# Designing a nanobody against RQC P-site tRNA stabilizing factor

Our target is the bacterial RQC P-site tRNA stabilizing factor.

Target sequence: MRLDKFLKTSRVIKRRTLAKEVCDRGQVEVNGRIAKAGTVVKPGDVLLVRFGSKTLKVEILSVRENVPAKLAAEMYRLIEETT

Starting nanobody, numbered sequentially along the chain: AVQLQASGGGFVQPGGSLRLSCAASGFTNKIYTSGWFRQAPGKEREFVSAIRSGSGTTYYADSVKGRFTISRDNSKNTVYLQMNSLRAEDTATYYCARDPSWLPGDPSAEDEYDVWGQGTQVTVSS

Backbone model:
Amino acid sequence: MRLDKFLKTSRVIKRRTLAKEVCDRGQVEVNGRIAKAGTVVKPGDVLLVRFGSKTLKVEILSVRENVPAKLAAEMYRLIEETT
Amino acid sequence: AVQLQASGGGFVQPGGSLRLSCAASGFTNKIYTSGWFRQAPGKEREFVSAIRSGSGTTYYADSVKGRFTISRDNSKNTVYLQMNSLRAEDTATYYCARDPSWLPGDPSAEDEYDVWGQGTQVTVSS
Repeated sequence: MRLDKFLKTSRVIKRRTLAKEVCDRGQVEVNGRIAKAGTVVKPGDVLLVRFGSKTLKVEILSVRENVPAKLAAEMYRLIEETT
Repeated sequence: AVQLQASGGGFVQPGGSLRLSCAASGFTNKIYTSGWFRQAPGKEREFVSAIRSGSGTTYYADSVKGRFTISRDNSKNTVYLQMNSLRAEDTATYYCARDPSWLPGDPSAEDEYDVWGQGTQVTVSS
């Protein structure tokens, strides 16, 4: 699954256009490396997302299309969050 | 599955107070936005209040500012709406909703919320 699609599908980032912009600005790492919006992600990958002073670190548990919002949090495990 | 249960509605005289509760079950996210909306008979559903779980930032419709206070209890996974100085125009079915996004949209827009509870009736009458 593309990184930008995962961020939107998991509801980490509400809008896909913002997910793509955050990736394009180098604000997302996959397994410790800066990734592009089109980077393919899979279960077991660790994401670090930065936005302003906020950061989020998650492990991907599932990559599925068309996940309802009420199940979106099951796509990942929260490792760390700062505000 | 995530379920939201709104409660605490009832009958109250003008100038009275009620506290609404929105209890979440099956919700694993620590990061969310909770919103309250209301709908009077024959009217469109309107925004009342919202709170961001992370920052604690609160939002209010102009019609309720200074009278309503939104808060949350982390230990109970419950969001509250304290309604003071109630008026007849506050009579409505009140709905709570959640958006689990870490980077969310406009907290006052109902289409930004994907998870909705059943309503609780608030009636303000002399």

All structures here are computer models, and all effects on binding are predicted from them rather than measured.

Trial 1. We begin with S101D and G105N, both in the nanobody's third binding loop, CDR3. Predicted affinity decreases sharply. In the starting design, Ser101 hydrogen-bonds to the backbone of target Arg11 and rests against target Lys14, which Gly105 only grazes. Aspartate might seem suited to these basic neighbours, but it cannot donate a hydrogen bond as serine does. The variant cannot be placed reliably on the target, so that explanation is tentative. The starting sequence remains our working design.

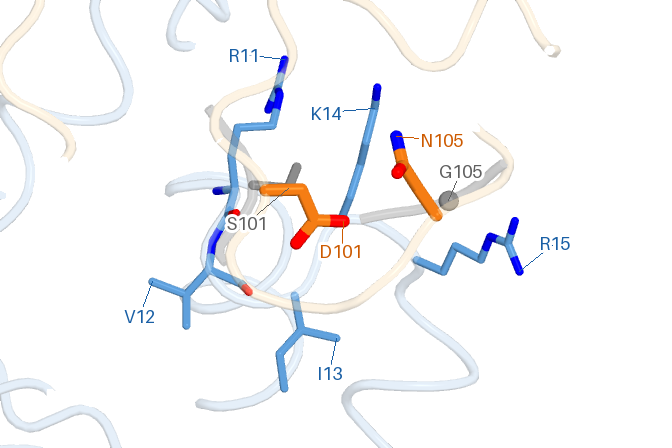
S101D and G105N beside target Arg11 through Arg15, with old side chains in gray, new ones in orange and target residues in blue. Here and below, any dashes link polar atoms that lie close in one sampled model; the text follows the consensus of the predictions, so the two can differ.

Trial 2. Next comes D114I, also in CDR3, which is predicted to destabilize the complex. Asp114 forms salt bridges with the target's Arg11 and Lys14. Isoleucine lies against target Arg11, Ala69 and Lys70 but offers them no charge. The binder's Asp99 picks up a salt bridge to Arg11, apparently too little to compensate, and we keep Asp114.

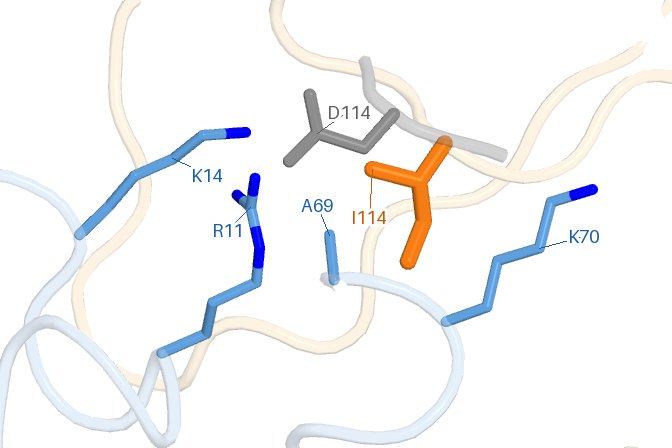
D114I with target Arg11, Lys14, Ala69 and Lys70.

Trial 3. When K30M in CDR1 joins W102V and L103I in CDR3, predicted affinity decreases. Lys30 has no steady partner, but Trp102 spreads across target Val12, Val49, Phe51, Lys54, Thr55 and Leu56, while Leu103 meets target Ile13, Leu18 and Phe51. Both also pair their backbones with the target's. Valine and isoleucine branch close to the backbone and may fit this arrangement poorly, though we have no dependable structure to check.

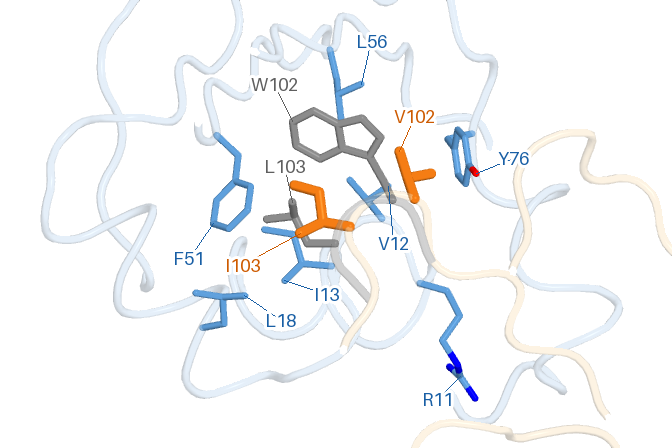
W102V and L103I among target Val12, Ile13, Leu18, Phe51 and Leu56.

Trial 4. On its own, G105Q lowers predicted affinity. Glutamine trades the glycine's faint contact with target Lys14 for a faint one with target Leu18, and the binder's Ile31 gains contact with target Leu78. These contacts do not explain the loss. Perhaps the loop benefits from glycine's backbone freedom.

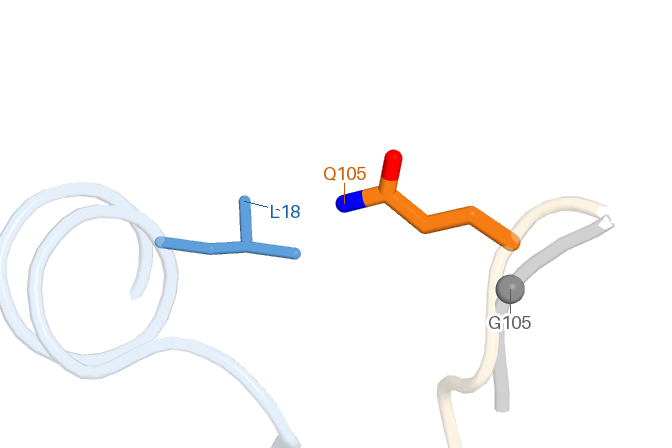
G105Q near target Leu18, with the old binder laid onto the new pose.

Trial 5. Pairing W102V with G105Q is predicted to destabilize the complex severely, and no clear binding arrangement emerges. Valine is far too small to cover the surface that tryptophan's rings occupy. Since G105Q alone costs less, the extra damage probably comes from losing Trp102.

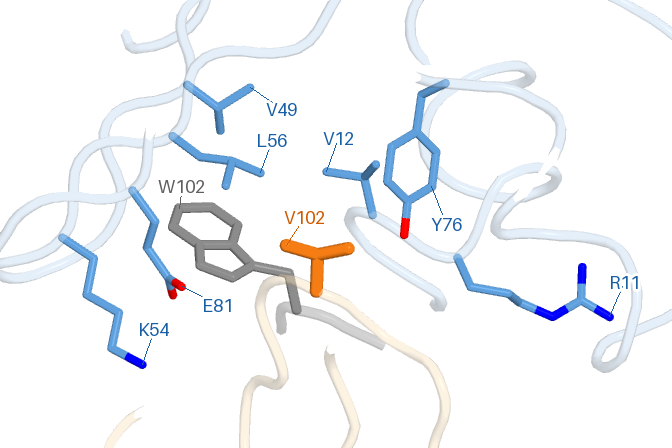
W102V with target Val12, Val49, Lys54 and Leu56.

Trial 6. Now we take G54H, in CDR2, together with L103M. Predicted affinity falls. The binder's Gly54 has no consistent target contact, whereas Leu103 sits in a hydrophobic patch. Methionine is also hydrophobic, but its longer, more flexible chain may fit less snugly. The variant's position is uncertain, and we cannot separate the two effects.

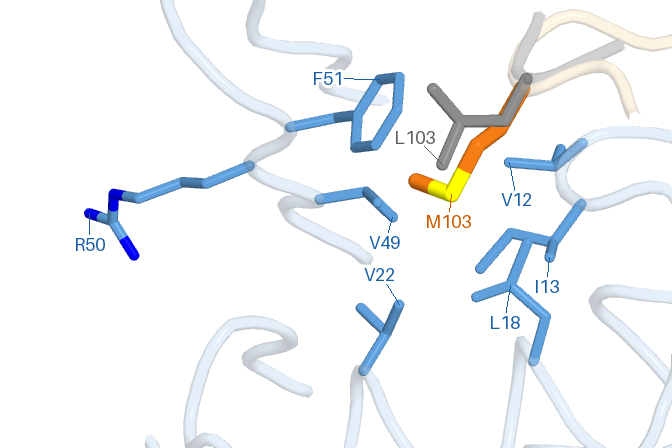
L103M with target Ile13, Leu18, Val22 and Phe51.

Trial 7. The mutations I31Y, S101Y and P104W bring a large decrease in predicted affinity. Beforehand, Ile31 in CDR1 touches target Glu81, Ser101 bonds to the target backbone, and Pro104 in CDR3 brushes target Lys14. Three aromatic side chains add considerable bulk, so crowding is plausible, particularly at position 101. No trustworthy model of the complex shows where they end up.

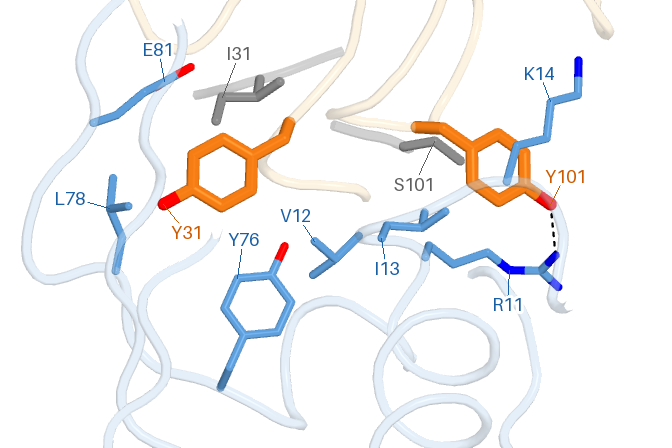
S101Y and I31Y with target Arg11, Lys14, Tyr76, Leu78 and Glu81.

Trial 8. With W102L alone, predicted affinity decreases. Leucine keeps the backbone bond to target Arg11, still touches Val12 and Leu56, and reaches Tyr76. It gives up the target's Val49, Phe51, Lys54 and Thr55, along with the backbone bond to Val12. New contacts elsewhere, such as binder Thr28 against target Glu74, do not make up the difference. We can infer that this site favors tryptophan's broad shape as well as its hydrophobicity.

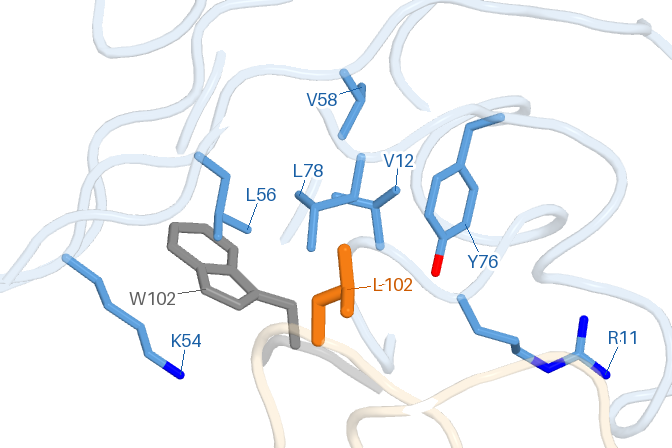
W102L with target Arg11, Val12, Lys54, Leu56 and Tyr76.

Trial 9. Together, S101Q and W102Q are predicted to destabilize the complex greatly. One glutamine replaces the compact serine beside target Arg11, and the other puts a flexible, polar chain where tryptophan covers a largely nonpolar surface. The new contacts cannot be assigned, but the loss of that cover is a likely contributor.

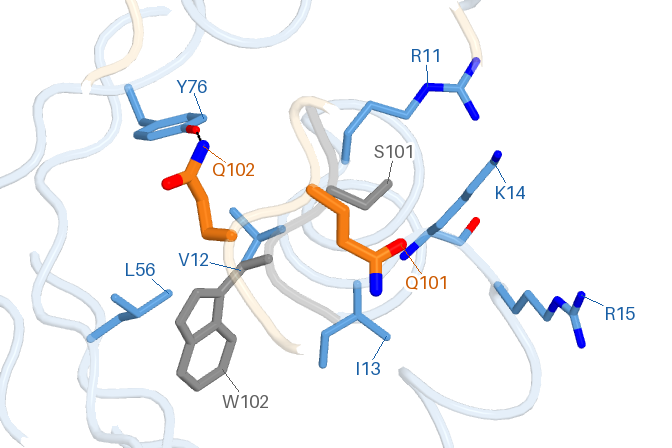
W102Q and S101Q with target Arg11, Val12, Lys14 and Leu56.

Trial 10. For G54L with L103W, the prediction is lower affinity. Leucine adds a side chain where the binder's glycine has no regular partner, and tryptophan may be too large for the space Leu103 fills beside target Ile13, Leu18 and Phe51. The modelling leaves the binding geometry unresolved, so either mutation could be responsible.

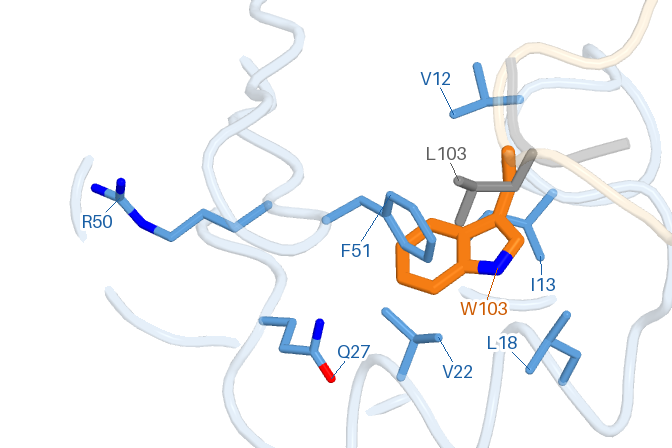
L103W with target Ile13, Leu18, Val22, Gln27 and Phe51.

Trial 11. Here the mutations are P100A and L103D, both in CDR3, and predicted affinity drops steeply. Pro100 normally lies against target Arg11 and Ala69. Aspartate at 103 would bring a charge into leucine's hydrophobic patch, which is usually costly. That is a reasonable suspect, although there is no reliable structure and the alanine may also contribute.

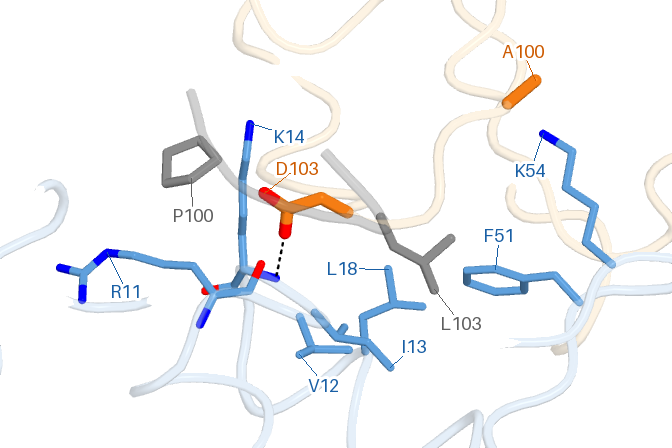
L103D and P100A with target Arg11, Ile13, Leu18 and Phe51.

Trial 12. Combining S101D with W102H is predicted to destabilize the complex markedly. Histidine is aromatic, but smaller and more polar than tryptophan, so it probably cannot span the surface from target Val12 to Phe51 and Leu56. Aspartate also removes the serine hydroxyl near target Arg11. This variant finds no convincing placement either.

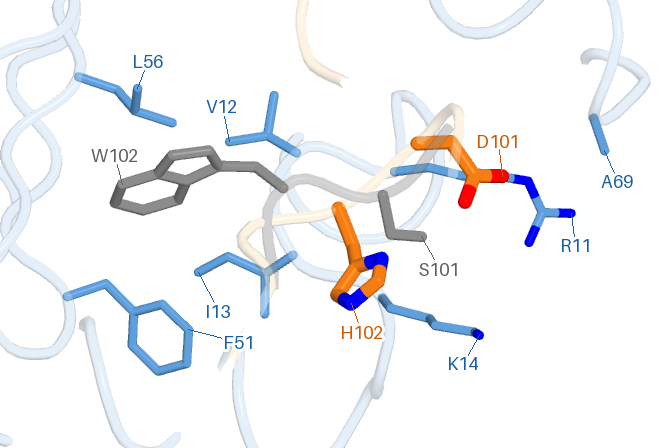
W102H and S101D with target Arg11, Val12, Lys14, Phe51 and Leu56.

Trial 13. We turn to CDR1 with N29M and I31K. Predicted affinity decreases substantially. Asn29 only skims target Ala73 and Tyr76, while Ile31 leans on target Glu81. Lysine could in principle pair with that glutamate, but the variant is too poorly positioned to show such a bond. These light contacts do not readily explain so large a loss. Our working design is still the starting sequence.

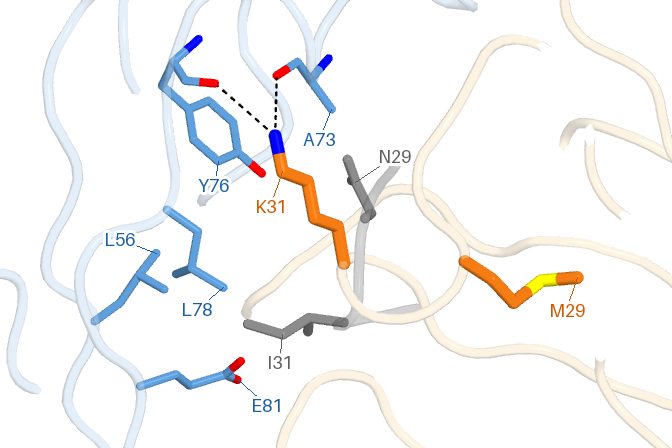
I31K and N29M with target Leu56, Ala73, Tyr76, Leu78 and Glu81.

Trial 14. With K30N and P104Y, predicted affinity increases. Neither lysine nor asparagine at 30 holds a steady target contact, and position 104 merely exchanges a glancing contact with target Lys14 for one with target Lys54. More happens elsewhere: the binder's Ala1 meets target Leu71, its Val2 forms a backbone hydrogen bond with target Lys70, and its Asn29 reaches target Leu78, while its Ile31 leaves target Glu81. The pair may therefore act indirectly, by adjusting how the nanobody sits. Both mutations enter the working design.

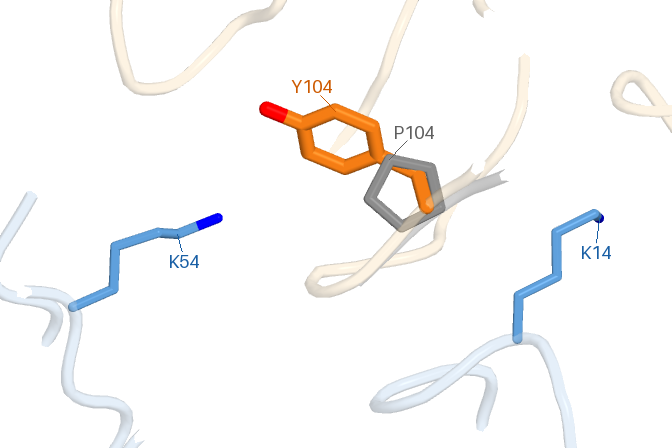
P104Y with target Lys14 and Lys54.

Trial 15. On this new background, S101A is predicted to destabilize the complex strongly. Alanine touches target Arg11 and Lys14 but lacks serine's hydrogen bond to the Arg11 backbone. The binder's Asn29, Trp102 and Glu112 also lose packing against target Leu78, Glu81 and Lys14, respectively, though Asn29 gains target Ala73. The hydroxyl appears to help position this version of the loop, and the working design keeps it.

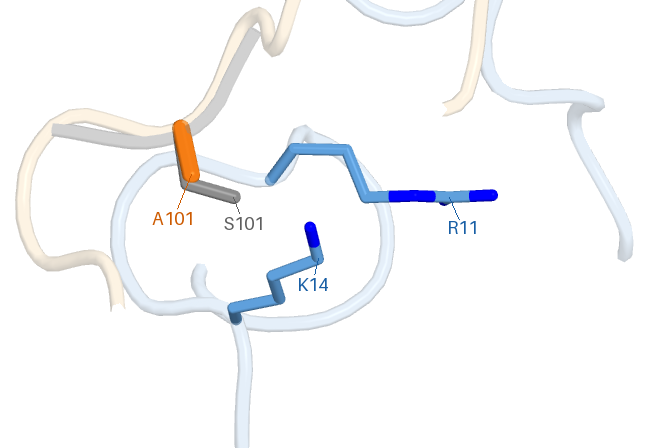
S101A with target Arg11 and Lys14.

Trial 16. Introducing N29V in CDR1 and D99N in CDR3 sends predicted affinity far down. In the working design, Asn29 hydrogen-bonds to target Tyr76 and touches Leu78, while Asp99 forms a salt bridge with target Lys14. Valine has no polar side chain and asparagine has no charge, so both polar interactions are probably compromised. Without a settled structure, we cannot say which matters more.

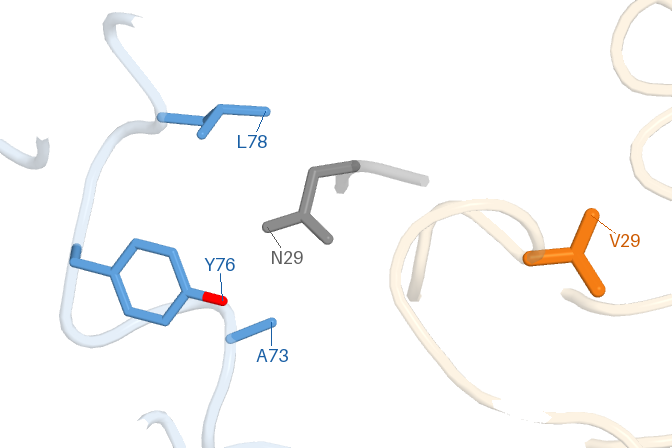
N29V with target Ala73, Tyr76 and Leu78, the variant laid onto the earlier design's pose.

Trial 17. The pair G54Y and P100N is predicted to make the complex much less stable. The binder's Gly54 now lies just within reach of target Thr83, and Pro100 still rests on target Arg11 and Ala69. Tyrosine may be too bulky, or polar asparagine may suit proline's site poorly. The predicted arrangement is too uncertain to decide.

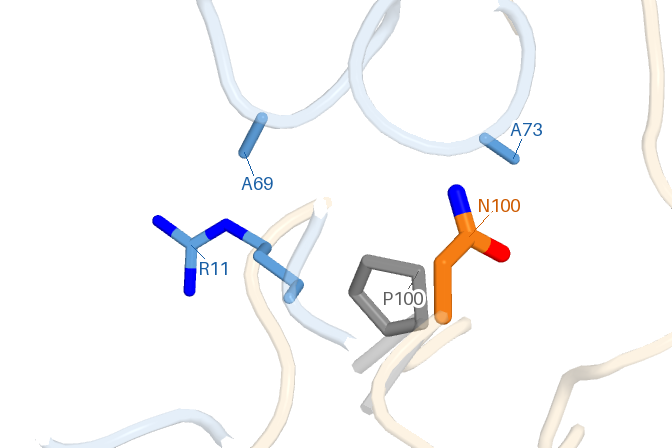
P100N with target Arg11, Ala69 and Ala73.

Trial 18. Three CDR3 mutations arrive together, P100L, S101A and A109S, and predicted affinity rises. Leu100 touches target Arg11 and Ala69 more lightly than proline does, Ala101 keeps contact with target Lys14 but loses the bond to Arg11, and position 109 still has no steady partner. Elsewhere, binder Phe27 settles against target Ala73 and Glu74, and binder Glu112 gains a salt bridge with Lys14, while binder Asn29 and Asp99 lose some packing. Recall that S101A alone is very costly. One or both of its companions apparently change what the loop needs, perhaps by relaxing proline's constraint. All three are carried forward.

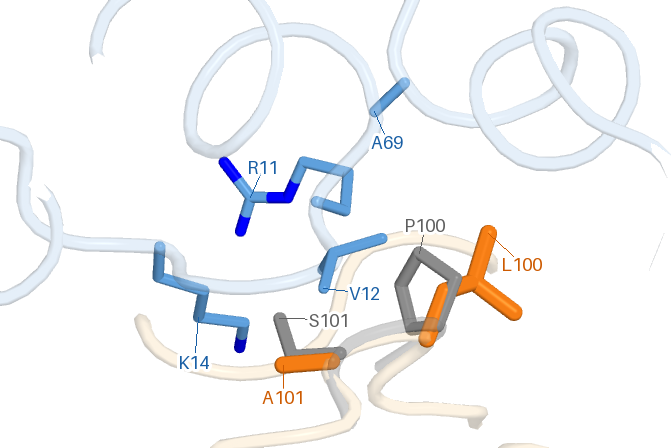
S101A and P100L with target Arg11, Val12, Lys14 and Ala69.

Trial 19. The single mutation G54S is predicted to stabilize the complex. Where glycine has no lasting contact, serine hydrogen-bonds to target Glu81, giving CDR2 a foothold that probably explains the gain. Histidine, leucine and tyrosine appear here only alongside other mutations, so we cannot be sure that a small side chain is essential. Ser54 joins the working design.

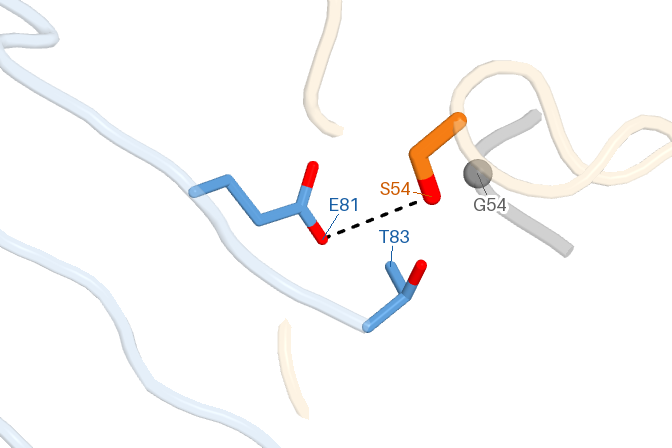
G54S with target Glu81 and Thr83.

This working design is the best overall. It carries K30N, G54S, P100L, S101A, P104Y and A109S, its interface is modelled with confidence, and its predicted affinity is far above that of the starting nanobody.

Final sequence: AVQLQASGGGFVQPGGSLRLSCAASGFTNNIYTSGWFRQAPGKEREFVSAIRSSSGTTYYADSVKGRFTISRDNSKNTVYLQMNSLRAEDTATYYCARDLAWLYGDPSSEDEYDVWGQGTQVTVSS

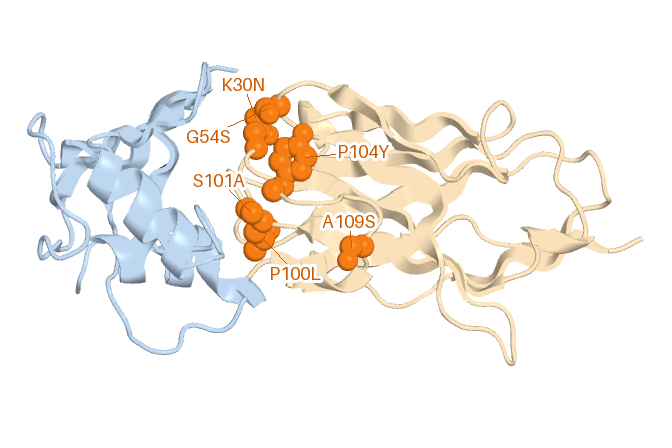
The whole final complex, with the target in pale blue, the binder in pale orange and side chains that differ from the start as orange spheres.

So what does this target want from a binder? The predictions favor a hydrophobic anchor in CDR3, with Trp102 spread over target Val12, Val49, Phe51 and Leu56, Leu103 against target Ile13 and Phe51, and both backbones bonded to target Val12. Around that anchor they favor acidic side chains at binder positions 99, 112 and 114, facing the target's basic loop of Arg11, Lys14 and Arg15.

At the edges, the favored design uses small polar side chains for hydrogen bonds, from Ser54 to target Glu81 and from Asn29 to target Tyr76. Nonpolar contacts complete the surface: Phe27 meets target Ala73 and Glu74, Ile31 meets target Leu56, Leu78 and Glu81, and Ala1, Val2 and Val115 gather around target Lys70.

The predictions argue against shrinking Trp102, replacing Asp114 with a nonpolar residue or exchanging Gly105 for glutamine. They also discourage changing Leu103, though that evidence comes only from combined mutations. Positions 100 and 101 are best judged with the rest of their loop, since alanine at 101 is disfavored alone yet belongs to the favored design alongside Leu100 and Ser109.